The target is an FeS-binding protein from a Chloroflexota bacterium, or possibly one domain of it.

Target sequence: MAAERVKFTFPPDLVNTPVIYNMGKEFGVVTNIRRANLSHDRGWVILEVVGTPEAVEKSLSWAREQGVRVEPVGAETPS

Starting nanobody, numbered sequentially along the chain: EVQLVESGGGLVQAGGFLRLSCELRGSTSGNYIMAWFRQAPGKEREFVAGMLWGNGEGEFVKGRFTISRDNAKSTVYLQMSSLKPEDTAIYFCARIHASLIGFAASWYDYWGRGTQVTVSS

A model of the two together, with the target as the first chain:
Amino acid sequence: MAAERVKFTFPPDLVNTPVIYNMGKEFGVVTNIRRANLSHDRGWVILEVVGTPEAVEKSLSWAREQGVRVEPVGAETPS
Amino acid sequence: EVQLVESGGGLVQAGGFLRLSCELRGSTSGNYIMAWFRQAPGKEREFVAGMLWGNGEGEFVKGRFTISRDNAKSTVYLQMSSLKPEDTAIYFCARIHASLIGFAASWYDYWGRGTQVTVSS
């Protein structure tokens, strides 16, 4: 199992779309939201994504394809 | 069964302050967002502020009011200051699973009955 702590930054057209929920459902990863700063037209979320290394990688790649900016965060969960 | 009980509403003059409380009763296990919404007459419910609740710490902050919690009392607070007549509304406490983070009222699965806040000029 792997855990990645990442910052998602949402463009305006995705702020009202349940991207994180859809990501967890589609790829079978657990999403633990740690911080959020959202408004109706922009925002960011810091979350941990937990799953097999392959599922985590695919889920983050998918989020980027949706238009989410995905940046690693300095804290990591040991494996 | 989960129950949300709001209190602290009332009549206040413009420029004043109020602190709303929302007590969470029932099962508190899991990771949730606790949020405040408001609804003025003839308008849709709108998101005011929210915060993460559950394992670990986190915040989901929006707007000019301050949200906080007291874990020992299972209570979420909305601190309202510099109140204006346009803040007049029914304020609702709500809960949603954390993975459904967002502003849409239709995503929230538990709601309180609401508390009226009236700000006079």
């Amino acid at each position: 199992m792997a855990a990645e702590r990442v910052k998602f930054t949402f463009p305006p057209d995705l702020v009202n779309t349940p991207v994180i929920y859809n990501m967890g459902k589609e790829f079978g990863v657990v999403t633990n939201i740690r911080r959020a700063n959202l408004s109706h037209d922009r925002g960011w979320v810091i979350l941990e994504v937990v799953g097999t290394p392959e599922a985590v990688e695919k889920s983050l790649s998918w989020a980027r394809e949706q238009g989410v900016r995905v940046e690693p965060v300095g804290a990591e969960t040991p494996s | 069964e989960v129950q949300l009980v709001e209190s602290g509403g009332g009549l206040v003059q413009a420029g004043g302050f109020l602190r709303l409380s929302c007590e969470l009763r029932g099962s508190t296990s899991g990771n949730y967002i606790m949020a405040w919404f408001r609804q003025a007459p003839g308008k849709e419910r709108e998101f005011v502020a929210g915060m993460l609740w559950g394992n670990g710490e986190g915040e989901f902050v929006k707007g000019r009011f301050t949200i906080s919690r007291d874990n020992a009392k299972s209570t979420v607070y909305l601190q309202m200051s510099s109140l204006k007549p346009e803040d007049t509304a029914i304020y609702f406490c709500a809960r949603i699973h954390a993975s459904l983070i967002g502003f849409a009222a239709s995503w929230y699965d538990y709601w309180g009955r609401g508390t009226q806040v009236t700000v006079s000029s």

Nothing here is measured in a lab: every structure and every outcome is a computed prediction.

Problem: The starting nanobody is the first template. In its CDR3, Leu100 rests against the target's Tyr21, and Phe103 against Val15, Leu38, Ser39 and His40. What comes of changing leucine 100 to glycine and phenylalanine 103 to tyrosine?

Solution: The variant is predicted to bind worse, and its position on the target is uncertain. Glycine removes a hydrophobic side chain and tyrosine adds a hydroxyl near nonpolar residues, so either could be responsible.

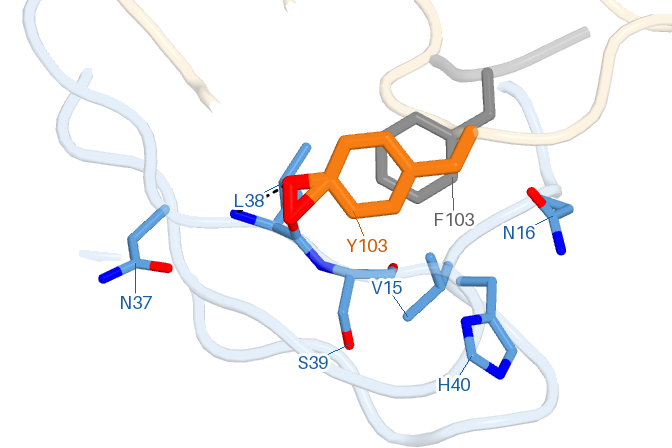
Phenylalanine 103 to tyrosine beside target Val15, Leu38, Ser39 and His40, with the old side chain gray, the new one orange and target residues blue. Here and below, any dashes link polar atoms that lie close in one sampled model; some don't hold up in repeat predictions, and the text doesn't count them.

Problem: Ser99 in CDR3 forms a backbone-to-backbone hydrogen bond with the target's Tyr21. How does serine 99 to arginine fare?

Solution: The substitution is predicted to be neutral, and the template stays. The complex cannot be modelled reliably, so what the arginine touches is unknown.

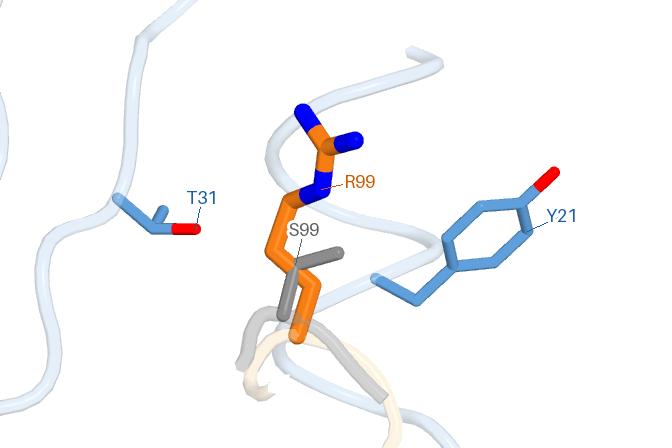
Serine 99 to arginine, with target Tyr21 and Thr31.

Problem: Ile96 in CDR3 has no consistent contact with the target. What is the effect of isoleucine 96 to alanine?

Solution: It is predicted to boost binding, and this variant becomes the template. Ala96 has no consistent contact either, but the binder's His97 now meets the target's Tyr21, and Ser99 trades its backbone bond for packing against Ile20 and Tyr21. The binder's Phe60 loses touch with the target's Ala36. The smaller side chain may let the loop settle differently.

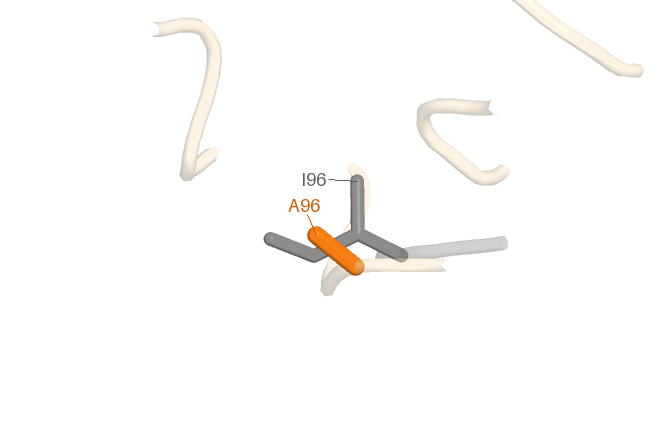
Isoleucine 96 to alanine, with no target residue near enough to draw.

Problem: His97 in CDR3 lies against the target's Tyr21. What follows from histidine 97 to arginine?

Solution: Predicted affinity is lower. Arginine only grazes Tyr21, and the binder's Ser99 loses a hydrogen bond to the target's Thr31. A compact ring probably fits against the tyrosine better than a long, flexible chain does.

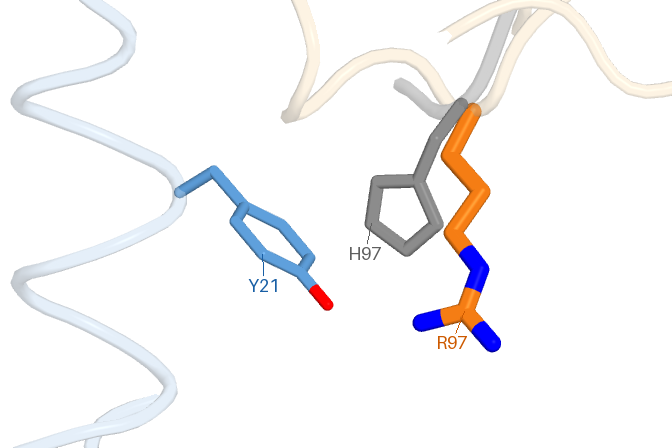
Histidine 97 to arginine, with target Tyr21.

Problem: The template's Ser99 touches the target's Ile20 and Tyr21 and hydrogen-bonds to Thr31. What does serine 99 to glutamine do?

Solution: This variant is predicted to bind worse. Glutamine keeps both packing partners and bonds to the backbone of Thr31, but the binder's His97 comes away from Tyr21. The extra length may push the loop out of place.

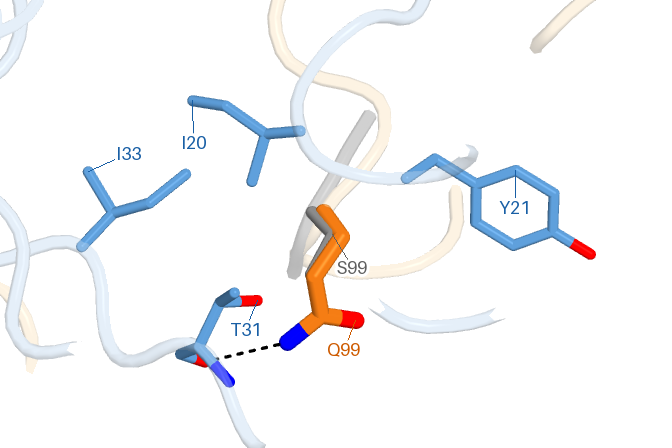
Serine 99 to glutamine, with target Ile20, Tyr21, Thr31 and Ile33.

Problem: Asn55 in CDR2 just brushes the target's Arg34. How does the design respond to asparagine 55 to serine?

Solution: Predicted affinity is essentially unchanged, so the template stays. Serine gains a hydrogen bond to Arg34, but such a bond may do little more than replace one to water.

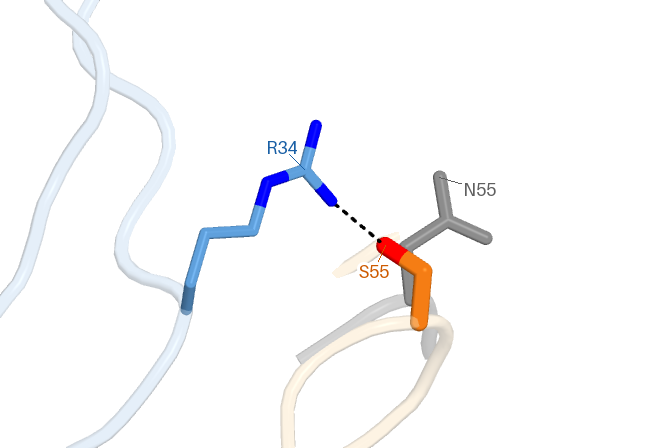
Asparagine 55 to serine, with target Arg34.

Problem: Ser99 still sits against the target's Ile20 and Tyr21, with its hydrogen bond to Thr31. What about serine 99 to aspartate?

Solution: The variant is predicted to bind far better and becomes the template. Aspartate keeps the same partners, while the binder's framework residue Phe60 regains the target's Ala36 and forms a backbone-to-backbone hydrogen bond with Leu38. A short carboxylate may accept a stronger hydrogen bond from Thr31 and steady the whole interface, though the local contacts alone do not explain so large a gain.

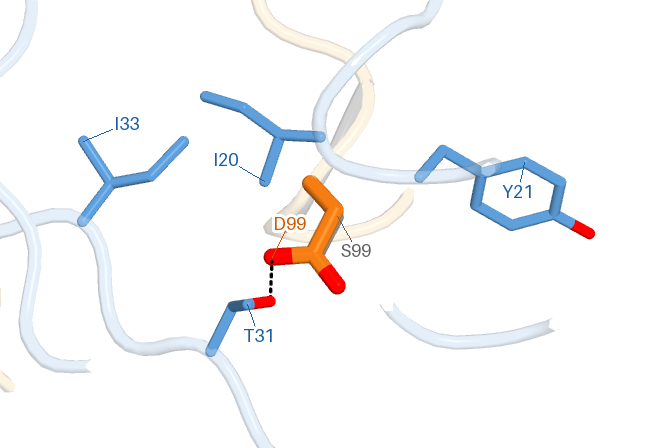
Serine 99 to aspartate, with target Ile20, Tyr21, Thr31 and Ile33.

Problem: In this template, Phe103 covers the target's Leu38 and Ser39. What is the result of phenylalanine 103 to isoleucine?

Solution: The substitution is predicted to be strongly deleterious. Isoleucine meets Asn16 and His40 instead. The binder's Phe60 loses its Ala36 contact and its bond to Leu38, while neighboring Val61 takes over that bond and touches Ser39 and His40. This slip by one residue suggests that the broad aromatic ring helps keep the two proteins aligned.

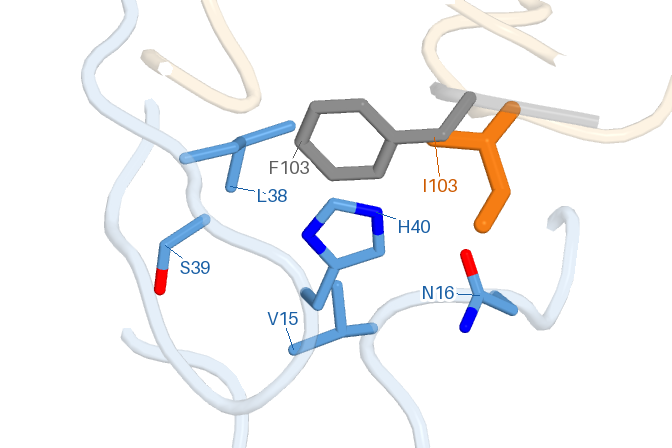
Phenylalanine 103 to isoleucine, with target Val15, Asn16, Leu38, Ser39 and His40.

Problem: The binder's Asp99 contacts the target's Ile20, Tyr21 and Thr31, and Phe103 contacts Leu38 and Ser39. What happens with aspartate 99 to glutamine plus phenylalanine 103 to arginine?

Solution: Predicted affinity is much lower. Gln99 keeps Ile20 and Tyr21 and bonds to the Thr31 backbone. Arg103 leaves Leu38 for Ser39 and His40, and the binder's Val61 moves against Leu38. Glutamine's earlier result makes it a suspect, but losing the aromatic ring may also contribute.

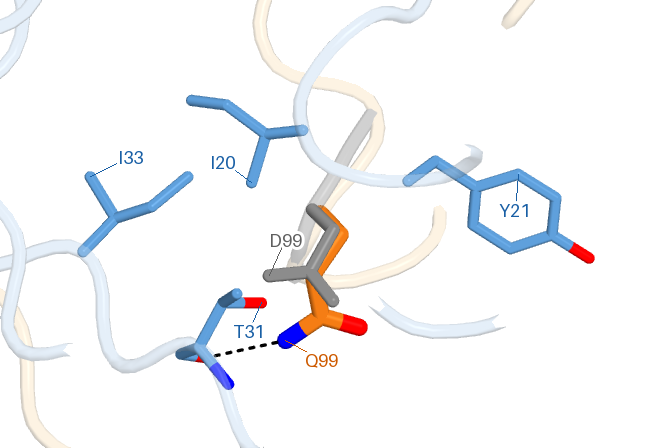
Aspartate 99 to glutamine, with target Ile20, Tyr21, Thr31 and Ile33.

Problem: Glu57 in CDR2 pairs backbone to backbone with the target's Arg34, while Asp99 contacts Ile20, Tyr21 and Thr31. How do glutamate 57 to aspartate and aspartate 99 to tyrosine fare together?

Solution: The pair is predicted to diminish binding sharply. Asp57 hardly reaches Arg34, and Tyr99 retains only Tyr21. The binder's Phe103 gains a backbone hydrogen bond to the target's Asn16, but Phe60 loses its bond to Leu38 and His97 leaves Tyr21. Losing several anchors probably explains the drop, which cannot be assigned to one substitution.

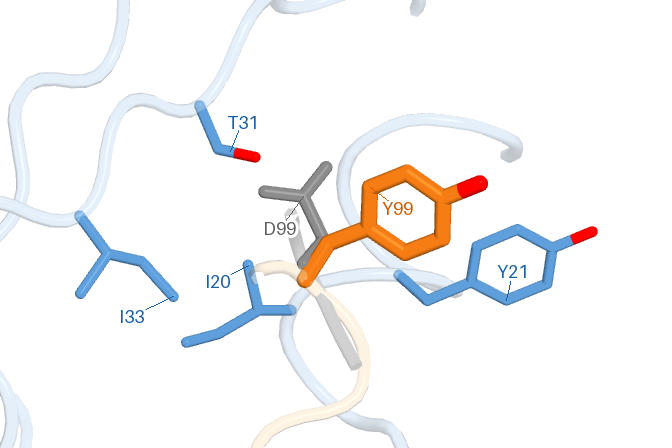
Aspartate 99 to tyrosine, with target Ile20, Tyr21, Thr31 and Ile33.

Problem: In CDR3, Ile101 nestles against the target's Ile33 and Leu38, and Ala104 has no lasting contact. What comes of isoleucine 101 to valine with alanine 104 to proline?

Solution: The combination is predicted to be beneficial, and it becomes the template. Valine keeps both hydrophobic partners, and proline adds a contact with the target's Asn16. Proline may also stiffen the loop, or valine may fit more comfortably; neither is tested alone.

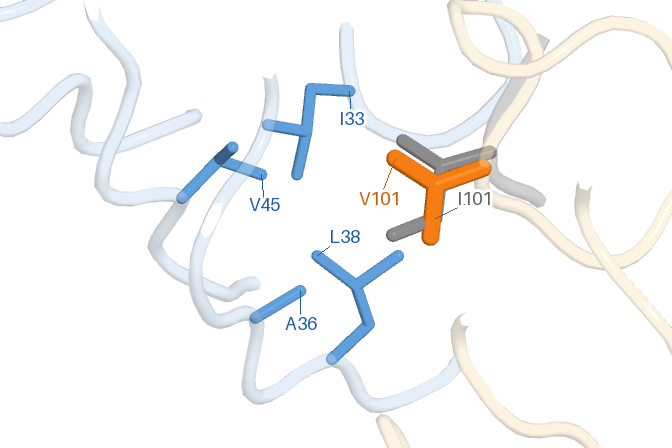
Isoleucine 101 to valine, with target Ile33, Ala36, Leu38 and Val45.

Problem: The binder's Leu100 leans on the target's Tyr21. What is the effect of leucine 100 to glutamate?

Solution: The variant is predicted to bind far worse. Glutamate touches Pro18 and Ile20 and hydrogen-bonds to the backbone of Val19, Ile20 and Tyr21, and the binder's Asp99 gains a backbone bond to Tyr21. However, Asp99 loses Ile20, His97 loses Tyr21, and Phe60 loses its bond to Leu38. The new bonds probably cannot repay the cost of burying a charge and disturbing the fit.

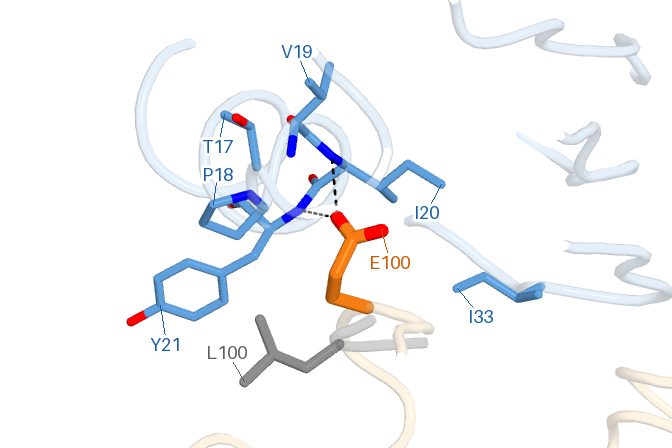
Leucine 100 to glutamate, with target Pro18, Val19, Ile20 and Tyr21.

Problem: Trp107 in CDR3 lies across the target's Asn16, Thr17 and Pro18. What does tryptophan 107 to arginine do?

Solution: Predicted affinity is far lower, and no dependable binding arrangement emerges. Aromatic rings stack well on proline, and arginine probably cannot replace the broad surface that tryptophan offers this loop.

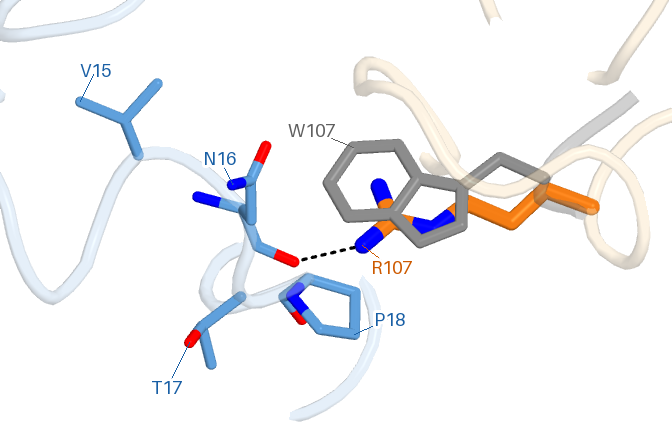
Tryptophan 107 to arginine, with target Val15, Asn16, Thr17 and Pro18.

Problem: The binder's Glu57 has its backbone hydrogen bond with the target's Arg34. What follows from glutamate 57 to arginine?

Solution: The substitution is predicted to be neutral and is not kept. The backbone bond survives the charge reversal, which suggests that the main chain matters more here than charge does.

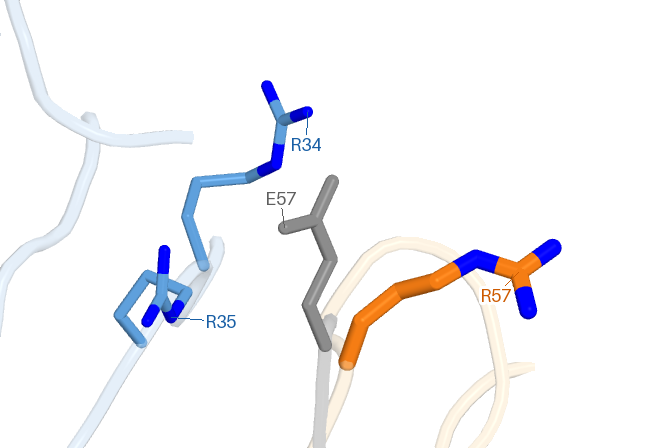
Glutamate 57 to arginine, with target Arg34 and Arg35.

Problem: Gly56 in CDR2 skims the target's Ile33 and Arg34, and Asp99 contacts Ile20, Tyr21 and Thr31. How does the design respond to glycine 56 to aspartate with aspartate 99 to histidine?

Solution: The variant is predicted to bind much worse, and its placement is uncertain. Losing the carboxylate at 99 could be the cause, as could crowding where the glycine was.

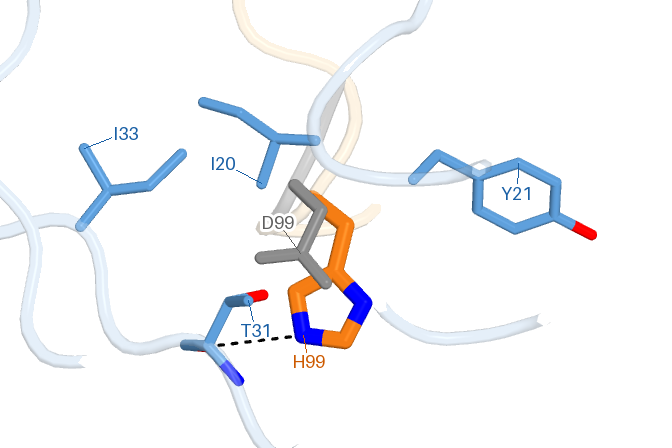
Aspartate 99 to histidine, with target Ile20, Tyr21, Thr31 and Ile33.

Problem: In the current template, Asn55 hydrogen-bonds through its backbone to the target's Arg34. What about asparagine 55 to aspartate?

Solution: Predicted affinity stays about level, and the template is unchanged. Aspartate makes only glancing contact with Asn32 and Arg34. Together with the serine result, this suggests that the position tolerates various small polar residues.

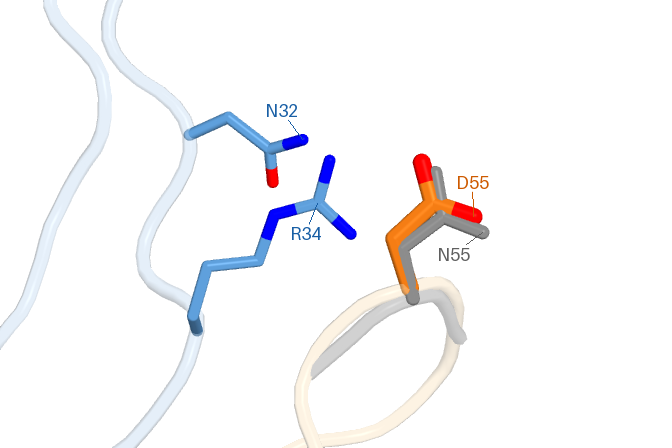
Asparagine 55 to aspartate, with target Asn32 and Arg34.

Problem: Gly102 in CDR3 makes faint contact with the target's Leu38. What is the result of glycine 102 to arginine?

Solution: It is predicted to be strongly deleterious, leaving no trustworthy model of the complex. The loop may need glycine's flexibility, or there may be no room for a large, charged side chain beside Leu38.

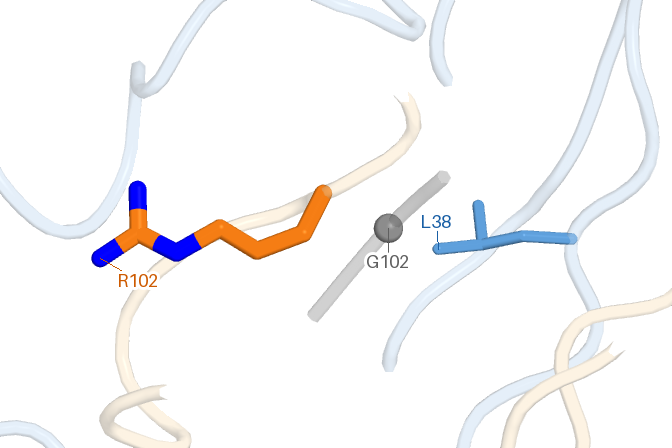
Glycine 102 to arginine, with target Leu38.

Problem: Glu59 in CDR2 is in marginal contact with the target's Ala36. What happens with glutamate 59 to lysine?

Solution: The substitution is predicted to diminish binding greatly. Lysine only brushes Ala36 and Asn37, and the binder's adjacent Phe60 loses both its Ala36 contact and its bond to Leu38. A positive charge may be unwelcome on the approach to the strand carrying Arg34 and Arg35, although no direct repulsion is evident.

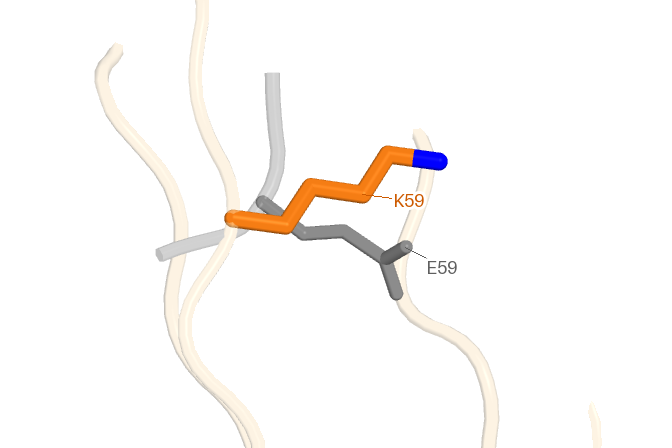
Glutamate 59 to lysine, with no target residue near enough to draw.

The best design overall carries isoleucine 96 to alanine, serine 99 to aspartate, isoleucine 101 to valine and alanine 104 to proline. It is predicted to bind far better than the starting nanobody, with a confidently modelled interface.

Final sequence: EVQLVESGGGLVQAGGFLRLSCELRGSTSGNYIMAWFRQAPGKEREFVAGMLWGNGEGEFVKGRFTISRDNAKSTVYLQMSSLKPEDTAIYFCARAHADLVGFPASWYDYWGRGTQVTVSS

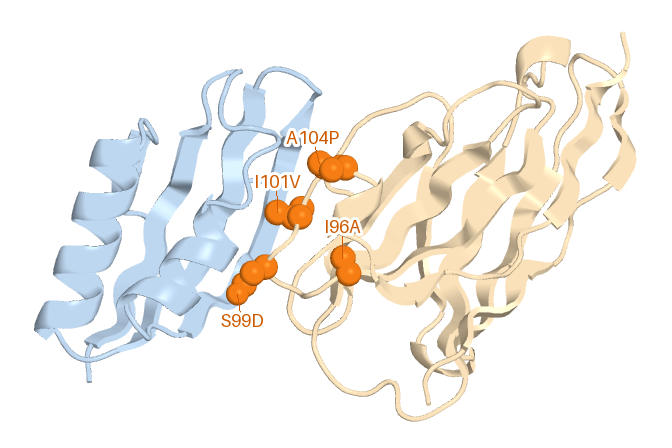
The final complex, with the target pale blue, the binder pale orange and side chains that differ from the start as orange spheres.

Around the target's Ile20, Tyr21 and Thr31, the predictions favor a binder with histidine at 97, a short acidic side chain at 99 and hydrophobic leucine at 100, supported by a small alanine at 96. They favor aliphatic Val101 against the target's Ile33 and Leu38, an improvement seen only together with Pro104 against Asn16. They also favor two aromatic residues: Phe103 over the target's Val15, Leu38, Ser39 and His40, and Trp107 over Asn16 to Pro18.

Along the target's strand from Ile33 to Leu38, the binder's Leu52 and Phe60 supply packing, while Asn55 and Glu57 make backbone bonds to Arg34 and Phe60 makes one to Leu38. Positions 55 and 57 allow some variety, but every variant that loses the Phe60 bond is predicted to bind far worse.

The predictions argue against arginine at binder positions 97, 102 and 107, lysine at 59, glutamate at 100, isoleucine at 103, and replacing Asp99 with larger residues. They favor preserving the packing and backbone pairing across the whole interface over adding hydrogen bonds at one spot.